Fitting a nanobody to the regulatory protein AsnC

An isoleucine sits at the start of a helix in AsnC, a regulatory protein from Escherichia coli O6:H1. Its branched, oily side chain belongs to a mixed patch of hydrophobic and polar residues, spread over the helix, a neighboring strand and nearby loops. AsnC is our target, and the binder is a nanobody of 119 residues, with binding loops called CDR1, CDR2 and CDR3.

The target sequence: MENYLIDNLDRGILEALMGNARTAYAELAKQFGVSPGTIHVRVEKMKQAGIITGARIDVSPKQLGYDVGCFIGIILKSAKDYPSALAKLESLDEVTEAYYTTGHYSIFIKVMCRSIDALQHVLINKIQTIDEIQSTETLIVLQNPIMRTIKP

The starting nanobody: ELQLVESGGGLVQAGGSLTVSCAASGFTFSRSDMGWSRQAPGKERELVAAINRGGLAAYADTVKGRFTISRDNAKNTLYLQMNSLKPEDTAMYYCAKLDHSVKEFFSYWGQGTQVTVSG

Folding the sequences together gives this model.
Amino acid sequence: MENYLIDNLDRGILEALMGNARTAYAELAKQFGVSPGTIHVRVEKMKQAGIITGARIDVSPKQLGYDVGCFIGIILKSAKDYPSALAKLESLDEVTEAYYTTGHYSIFIKVMCRSIDALQHVLINKIQTIDEIQSTETLIVLQNPIMRTIKP
Amino acid sequence: ELQLVESGGGLVQAGGSLTVSCAASGFTFSRSDMGWSRQAPGKERELVAAINRGGLAAYADTVKGRFTISRDNAKNTLYLQMNSLKPEDTAMYYCAKLDHSVKEFFSYWGQGTQVTVSG
């Protein structure tokens, strides 16, 4: 299998499905002037190439009651502690993203909680108990004004 | 020793205005992110306003447009100007320091000042 290079039809299919993953292939076929079988083949090729990784619904954490979001910068005691620290962080449902970064922090995580009291509980009882962590800095999200995905 | 002392609460009629303040000591106020939370009887504490060390403010949807958070770094004082008050705003209002490590975050609530909105 050679590398799959997407073309303008593939980009159009991706844009439509990124906007509504439930868009019928017949509707896409009509929109782009091709057969539904062509749409199916292109989608399958993009899946096999790893360009399409899945489909899911968008949800609002705020409407689900997650009123407090924050980032936490983590400094590990030692770089060798990364795999064990990551495993412990991964077990926490409140941790929704984690990044191993260059710069001041070792790990940068995103945390979502229902309240400031819940955040305090997570910090004290779940994060502070991780021995691999030397220190943390909590950055409460005040605004999230830019929220968009990349263009295909 | 870190202290946060709230004041300025009281009884006010619906539609009225009130300013609460928080005197801070025992830390470098100008390098700290600060906020106001409130707790009504039987409810969890709600973060209603926050202001970072650079002066960028944000508000809960329930108070946006009615409340204004501000800081005076020379006086080590945090303010919350509350306008168009509603009975739903009745709560104990707490000053909070928001920018700290896990070990410090637990310790930094004031004693609170009661705001009661009649109507």

Every structure here is a computed model, and every binding outcome is a prediction, with nothing measured. Numbering runs sequentially along each chain and follows no antibody scheme. All mutations are in the nanobody, and each mutant is built from and compared with the best design so far, the incumbent. We begin with the starting design, which has no reliable placement on AsnC.

Is a mutant with asparagine in place of His100 and isoleucine in place of Phe106, both in CDR3, an improvement on the start? Yes, a slight one is predicted, and it becomes the incumbent. The nanobody now has a defined position, with Ile106 resting against the target's Gln120 and Ile124 and Asn100 grazing the target's Glu137 and Thr138. The mutations arrive together, so neither can claim the gain.

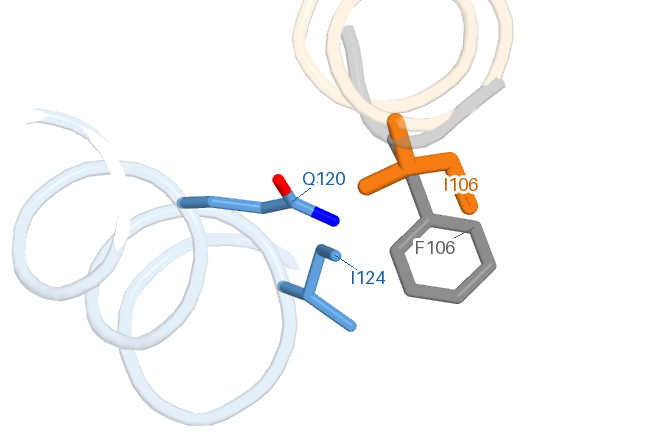
Isoleucine in place of Phe106, with the old side chain gray, the new one orange, and the target's Gln120 and Ile124 blue. Here and below, any dashes link polar atoms that lie close in one sampled model; only those that persist from model to model count as bonds in the text.

Would leucine in place of Phe105 and glutamine in place of Ile106 be preferred over the incumbent? No, the incumbent is predicted to bind better. Phe105 lies against the target's Ile116, Leu119, Gln120 and Leu123, with Ile106 on the same helix, whereas the mutant cannot be placed reliably. Shrinking one side chain and making the other polar probably leaves this oily surface poorly covered.

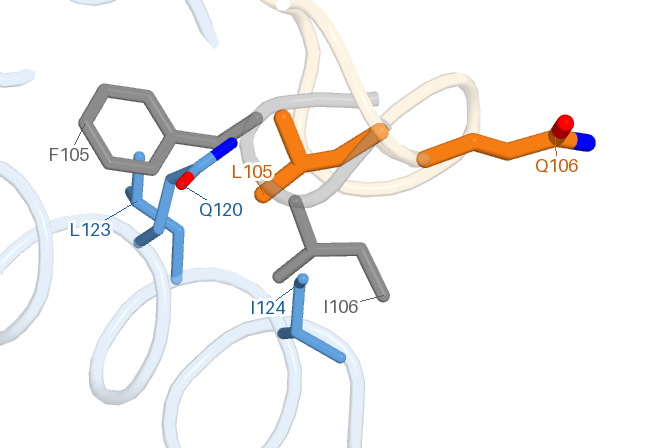
Leucine in place of Phe105 and glutamine in place of Ile106 near AsnC's Gln120, Leu123 and Ile124, with the old binder laid onto the new pose.

How does binding shift, if at all, with glycine in place of Ala58 in CDR2 and alanine in place of Ser107 in CDR3? Predicted binding shifts slightly upward, and both mutations are kept. Position 58 eases away from the target's Leu142, while the backbone of neighboring Ala57 gains a hydrogen bond to the target's Gln143. Position 107, previously without a steady contact, bonds through its backbone to the target's Gln120. Smaller side chains may let the main chain approach more closely.

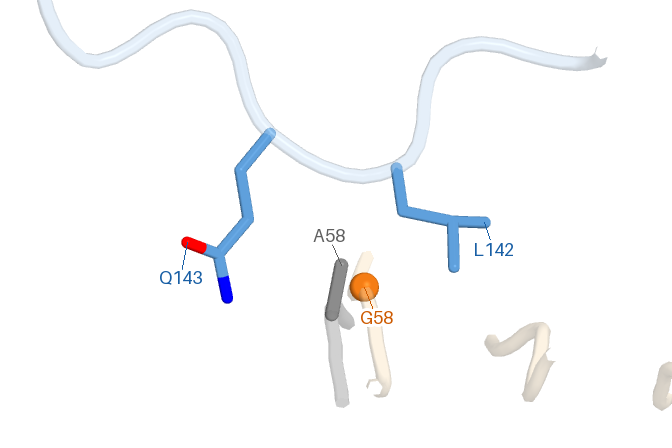
Glycine in place of Ala58, beside AsnC's Leu142 and Gln143.

Is glycine in place of Leu56 an improvement? No, it is predicted to be on par, so leucine stays. This CDR2 residue only skims the target's Leu142 and Gln143, and glycine still skims Leu142, which suggests that the side chain contributes little here.

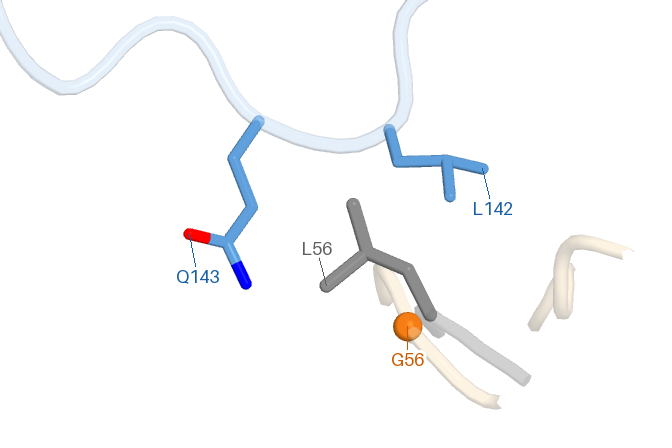
Glycine in place of Leu56, near AsnC's Leu142 and Gln143.

Would phenylalanine in place of Leu98, in CDR3, be preferred? Yes, it is predicted to bind better and takes over as incumbent. Leucine meets the target's Ile140 on the strand, but the larger ring also reaches Ile116 on the helix, plausibly filling the hydrophobic space between them. Elsewhere, framework Leu47 settles against the target's Ile116, Asn100 gains a hydrogen bond to the backbone of the target's Thr138, and the Glu104 backbone bonds to the target's Gln120.

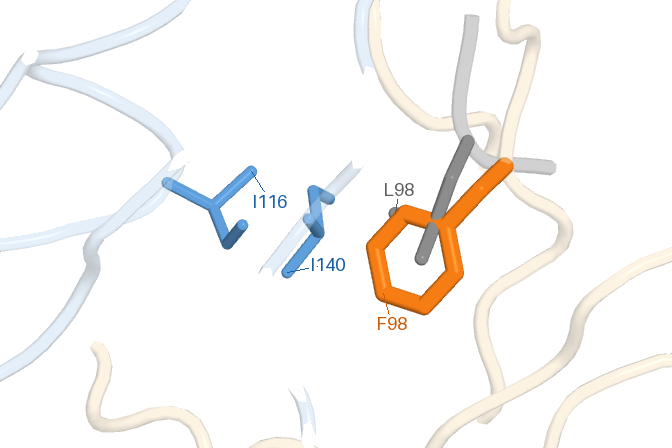
Phenylalanine in place of Leu98, with AsnC's Ile116 and Ile140.

What happens to binding with isoleucine in place of Ser101 and proline in place of Val102? It shifts downward in the prediction. Val102 leans on the target's Leu123 and makes a backbone hydrogen bond to its Gln128, while proline merely brushes the target's Ser135 and Thr136. Position 101 makes little contact either way. The nanobody moves, losing backbone bonds to the target's Thr138 and Gln120. Proline is rigid and lacks an amide hydrogen, making it a reasonable suspect, though it is not tested alone.

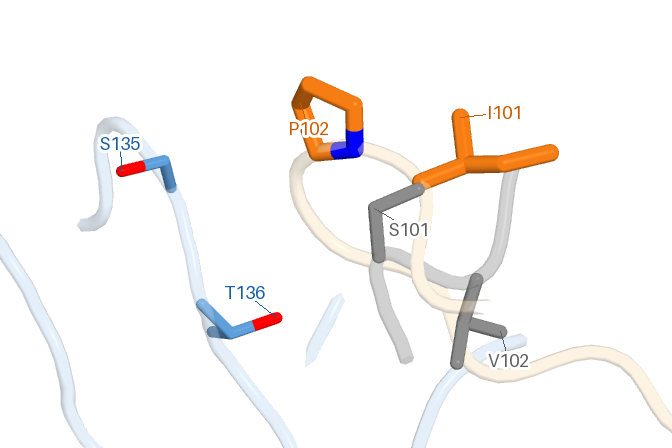
Proline in place of Val102 and isoleucine in place of Ser101 near AsnC's Ser135 and Thr136, with the old binder laid onto the new pose.

Does phenylalanine in place of Ile51, in CDR2, improve on the incumbent? No, it is a predicted step backward. Either residue only grazes the target's Leu142, so direct contact does not explain the result. The bulkier ring may act indirectly, since Leu47 leaves the target's Ile116 and the CDR3 contacts rearrange.

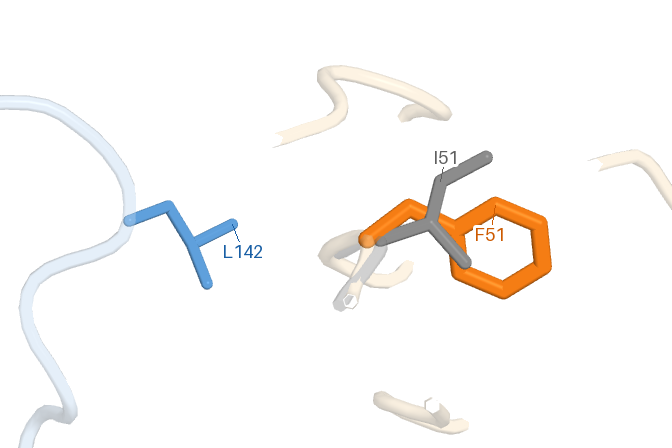
Phenylalanine in place of Ile51, near AsnC's Leu142.

Would methionine in place of Val102 be the better choice? No, neither is predicted to bind better, and valine remains. The longer side chain spreads across the target's Gln120, Leu123 and Ile124, but the backbone bond to the target's Gln128 disappears, as does the one from Glu104 to the target's Gln120. Added packing and lost hydrogen bonding may roughly cancel.

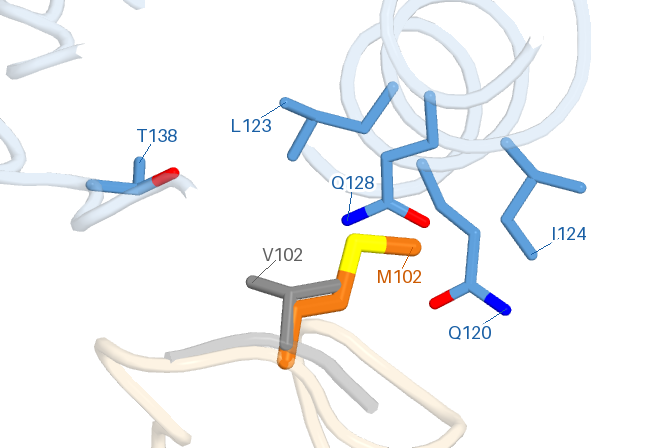
Methionine in place of Val102, among AsnC's Gln120, Leu123, Ile124 and Gln128.

Does binding shift with isoleucine in place of Ser101 and glutamine in place of Ile106? It is predicted to shift downward. In the incumbent, Ile106 nestles against the target's Gln120, Leu123 and Thr138 and bonds to Gln120 through its backbone. Glutamine retains only the packing against Gln120, and position 101 loses its faint contacts. The nanobody moves, and Asn100 gives up its bonds to the target's Thr138. Each mutation has appeared in a losing pair before, so either could be responsible.

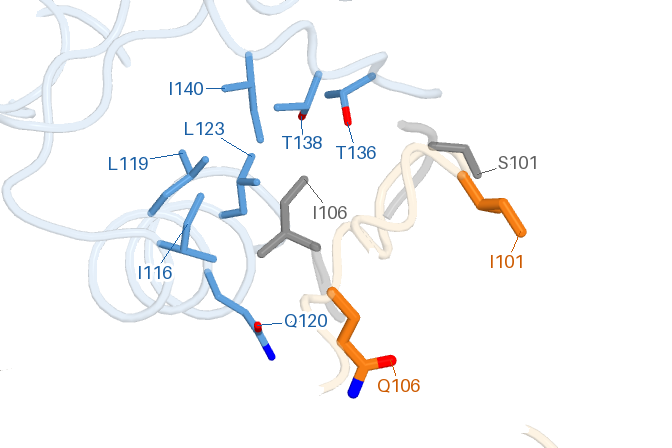
Glutamine in place of Ile106 and isoleucine in place of Ser101, with AsnC residues including Gln120, Leu123, Thr136 and Thr138.

Is isoleucine in place of Val102, together with phenylalanine in place of Ile106, an improvement? No, the modeled binding is on par, and the incumbent stands. Ile102 keeps valine's contacts and adds packing on the target's Gln128 and Thr136. Phe106 extends to the target's Ile116, Leu119 and Ile140 but lacks the backbone bond to Gln120, and hydrogen bonds from Asn100 and Glu104 also go. Larger hydrophobic residues seem to fit here without a net benefit.

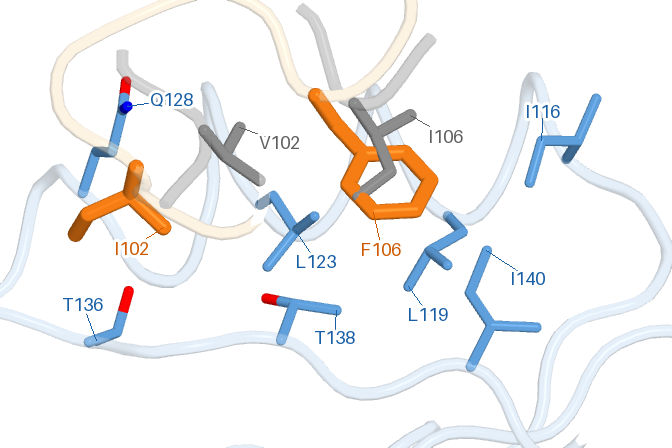
Phenylalanine in place of Ile106 and isoleucine in place of Val102, with AsnC residues including Ile116, Leu123, Gln128 and Ile140.

Would aspartate in place of Phe98 be preferred? No, the incumbent is predicted to bind far better. Without the ring that spans the target's Ile116 and Ile140, the nanobody has no dependable placement. A likely reason is that burying a charge between isoleucines strips away its water and offers no polar partner in return.

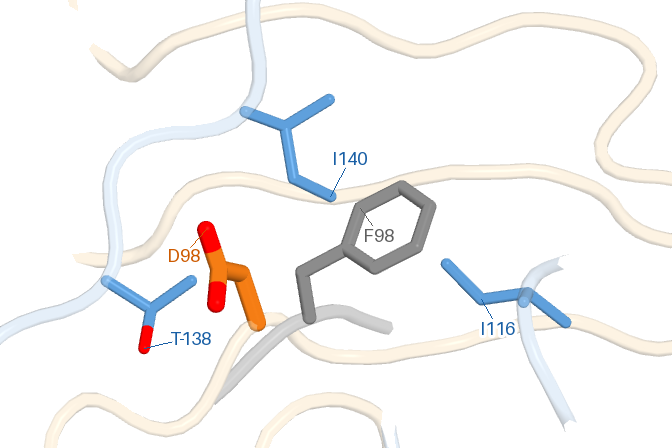
Aspartate in place of Phe98, with AsnC's Ile116, Thr138 and Ile140.

How does binding respond to histidine in place of Asn100? The prediction hardly shifts, so asparagine stays. Both residues pair backbone to backbone with the target's Thr138 and make further hydrogen bonding to its main chain, which may be why they are interchangeable here. Elsewhere the mutant trades contacts, losing the salt bridge from framework Arg45 to the target's Asp117 while Val102 reaches the target's Ile124.

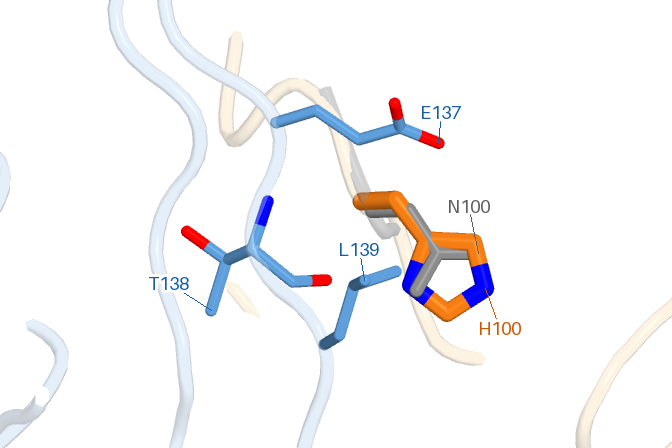
Histidine in place of Asn100, alongside AsnC's Glu137, Thr138 and Leu139.

Is a mutant with glycine in place of Glu104 and glutamine in place of Ile106 an improvement? No, the prediction is probably a step backward. Both positions lose their backbone bonds to the target's Gln120 and keep only glancing contacts. The nanobody repositions, and Val102 comes off the target's Leu123. Every mutant with glutamine at 106 has fared poorly, which hints that the spot prefers a hydrophobic residue, although another mutation is always present.

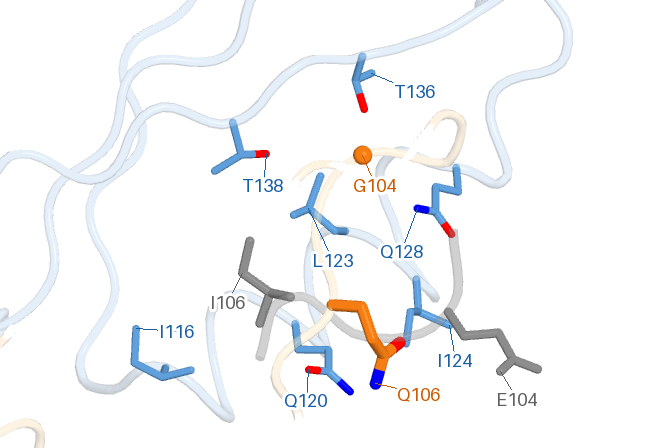
Glutamine in place of Ile106 and glycine in place of Glu104, with AsnC residues including Gln120, Leu123, Gln128 and Thr138.

Would histidine in place of Asn100 and isoleucine in place of Ala107 be favored? No, the computed binding is better for the incumbent. Ile107 presses on the target's Ile116, which alanine only brushes, but the nanobody shifts and Phe98 loses its hold on that residue. Position 100 also loses its bonds to the target's Thr138. Histidine alone is neutral, so suspicion falls on the added bulk at 107, by itself or in combination.

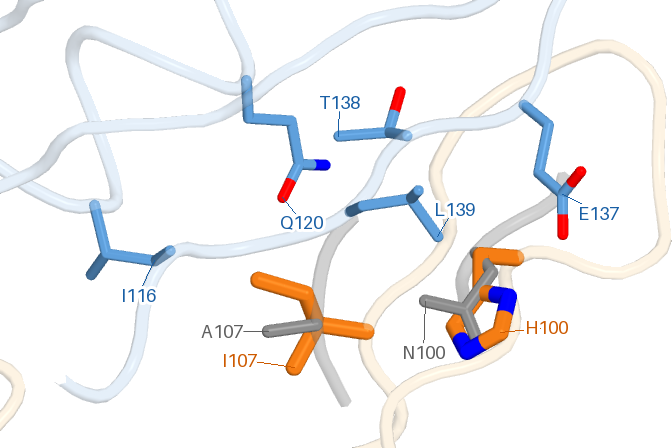
Histidine in place of Asn100 and isoleucine in place of Ala107, with AsnC residues including Ile116, Gln120 and Thr138.

Which way, if any, does binding move with serine in place of Asn100? It moves upward in the prediction, and this mutant is the new incumbent. Serine keeps the backbone pairing with the target's Thr138 and drops asparagine's additional bond to that residue. A smaller polar side chain may sit more easily beside the strand, but the contacts alone do not explain the gain.

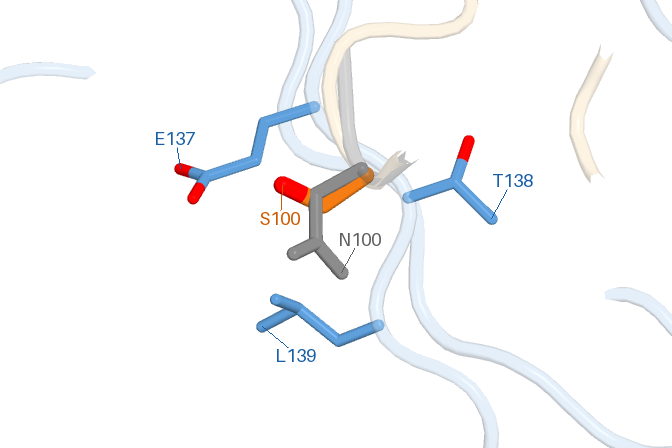
Serine in place of Asn100, alongside AsnC's Glu137, Thr138 and Leu139.

Do serine in place of Ala57 and glutamine in place of Phe105 make an improvement? No, they are a predicted step backward. Little changes locally: position 57 keeps its backbone bond to the target's Gln143, and position 105, by now at the fringe of the interface, grazes the target's Gln120 either way. The cost may lie elsewhere, as Leu47 and Phe98 both lose their packing against the target's Ile116.

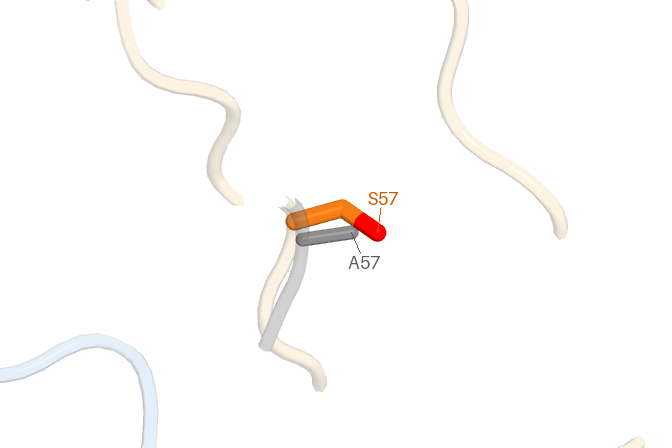
Serine in place of Ala57, with no AsnC residue close enough to be drawn.

Would serine in place of Arg31, in CDR1, and asparagine in place of Ser100 be preferred? No, neither design is expected to bind better, and the incumbent is retained. Position 31 has no steady contact in either form, and position 100 still pairs with the backbone of the target's Thr138. Undoing the serine mutation costs nothing evident in this pair, so its advantage may depend on context.

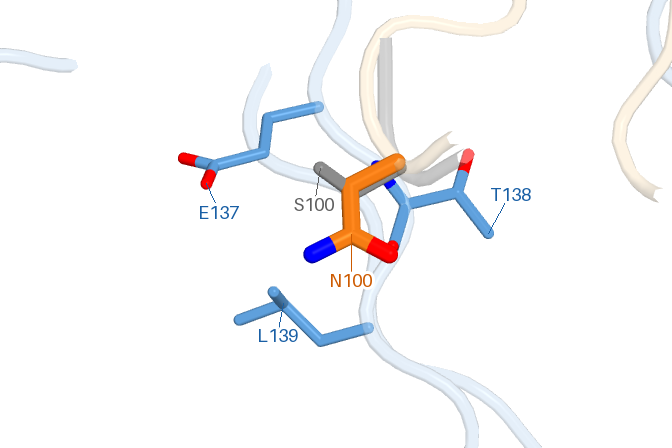
Asparagine in place of Ser100, alongside AsnC's Glu137, Thr138 and Leu139.

How does binding shift, if at all, with valine in place of Gly58? Predicted binding falls sharply. Glycine lightly touches the target's Leu142 and Gln143, while the valine mutant cannot be placed with any certainty. Alanine was accommodated here earlier, so the position seems to have room for a methyl group but not for a branched side chain.

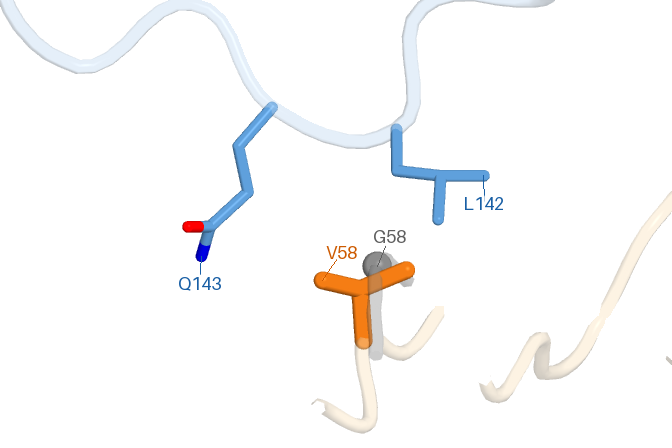
Valine in place of Gly58, with AsnC's Leu142 and Gln143.

Is asparagine in place of Ser100, with leucine in place of Val102, an improvement? No, the models make it a step backward. Leu102 keeps valine's contacts and adds packing against the target's Ile124 and Gln128, while Asn100 adds hydrogen bonding to the target's Thr138. These contacts do not account for the decline, and the loss of serine may matter as much as the arrival of leucine.

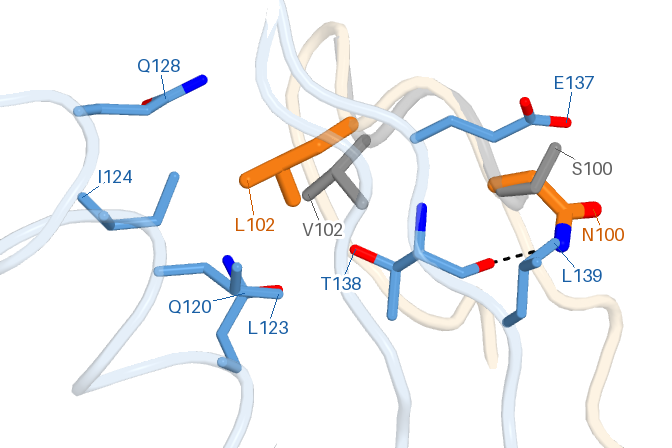
Leucine in place of Val102 and asparagine in place of Ser100, with AsnC residues including Leu123, Ile124, Gln128 and Thr138.

The best design overall carries glycine in place of Ala58, phenylalanine in place of Leu98, serine in place of His100, isoleucine in place of Phe106 and alanine in place of Ser107. It is predicted to bind far better than the start, with moderate confidence in the modeled interface.

Its sequence: ELQLVESGGGLVQAGGSLTVSCAASGFTFSRSDMGWSRQAPGKERELVAAINRGGLAGYADTVKGRFTISRDNAKNTLYLQMNSLKPEDTAMYYCAKFDSSVKEFIAYWGQGTQVTVSG

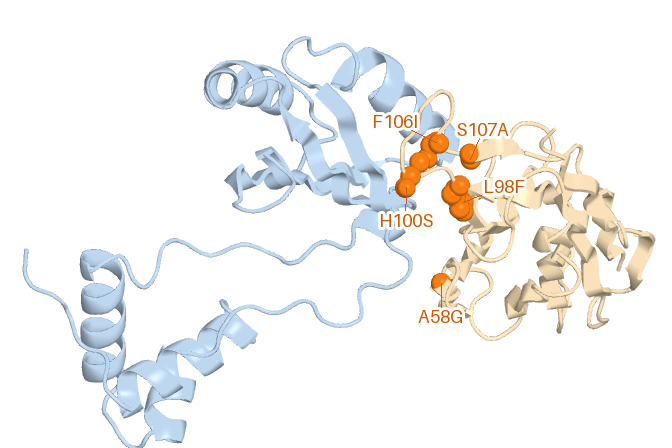
The final complex, with AsnC pale blue, the nanobody pale orange, and the side chains that differ from the start as orange spheres.

What does AsnC want from a binder? The predictions favor a CDR3 that lays hydrophobic side chains across the helix and strand: an aromatic ring at 98 for the target's Ile116 and Ile140, and nonpolar residues at 102 and 106 around its Leu123, where valine and isoleucine are enough. The framework helps, with Leu47 and Trp109 against the target's Ile116 and Arg45 in a salt bridge with its Asp117.

They also favor a main chain that can hydrogen bond to the target, from position 100 to AsnC's Thr138, from 102 to its Gln128, from 104 and 106 to its Gln120, and from 57 to its Gln143. Small residues go with that arrangement, namely serine at 100, glycine at 58 and alanine at 107. The predictions argue most strongly against a negative charge at 98 or a branched side chain at 58, and also against an aromatic ring at 51. Proline at 102, glutamine at 106, isoleucine at 101 or 107, and replacements for Phe105 look unpromising too, though each is seen only alongside another mutation.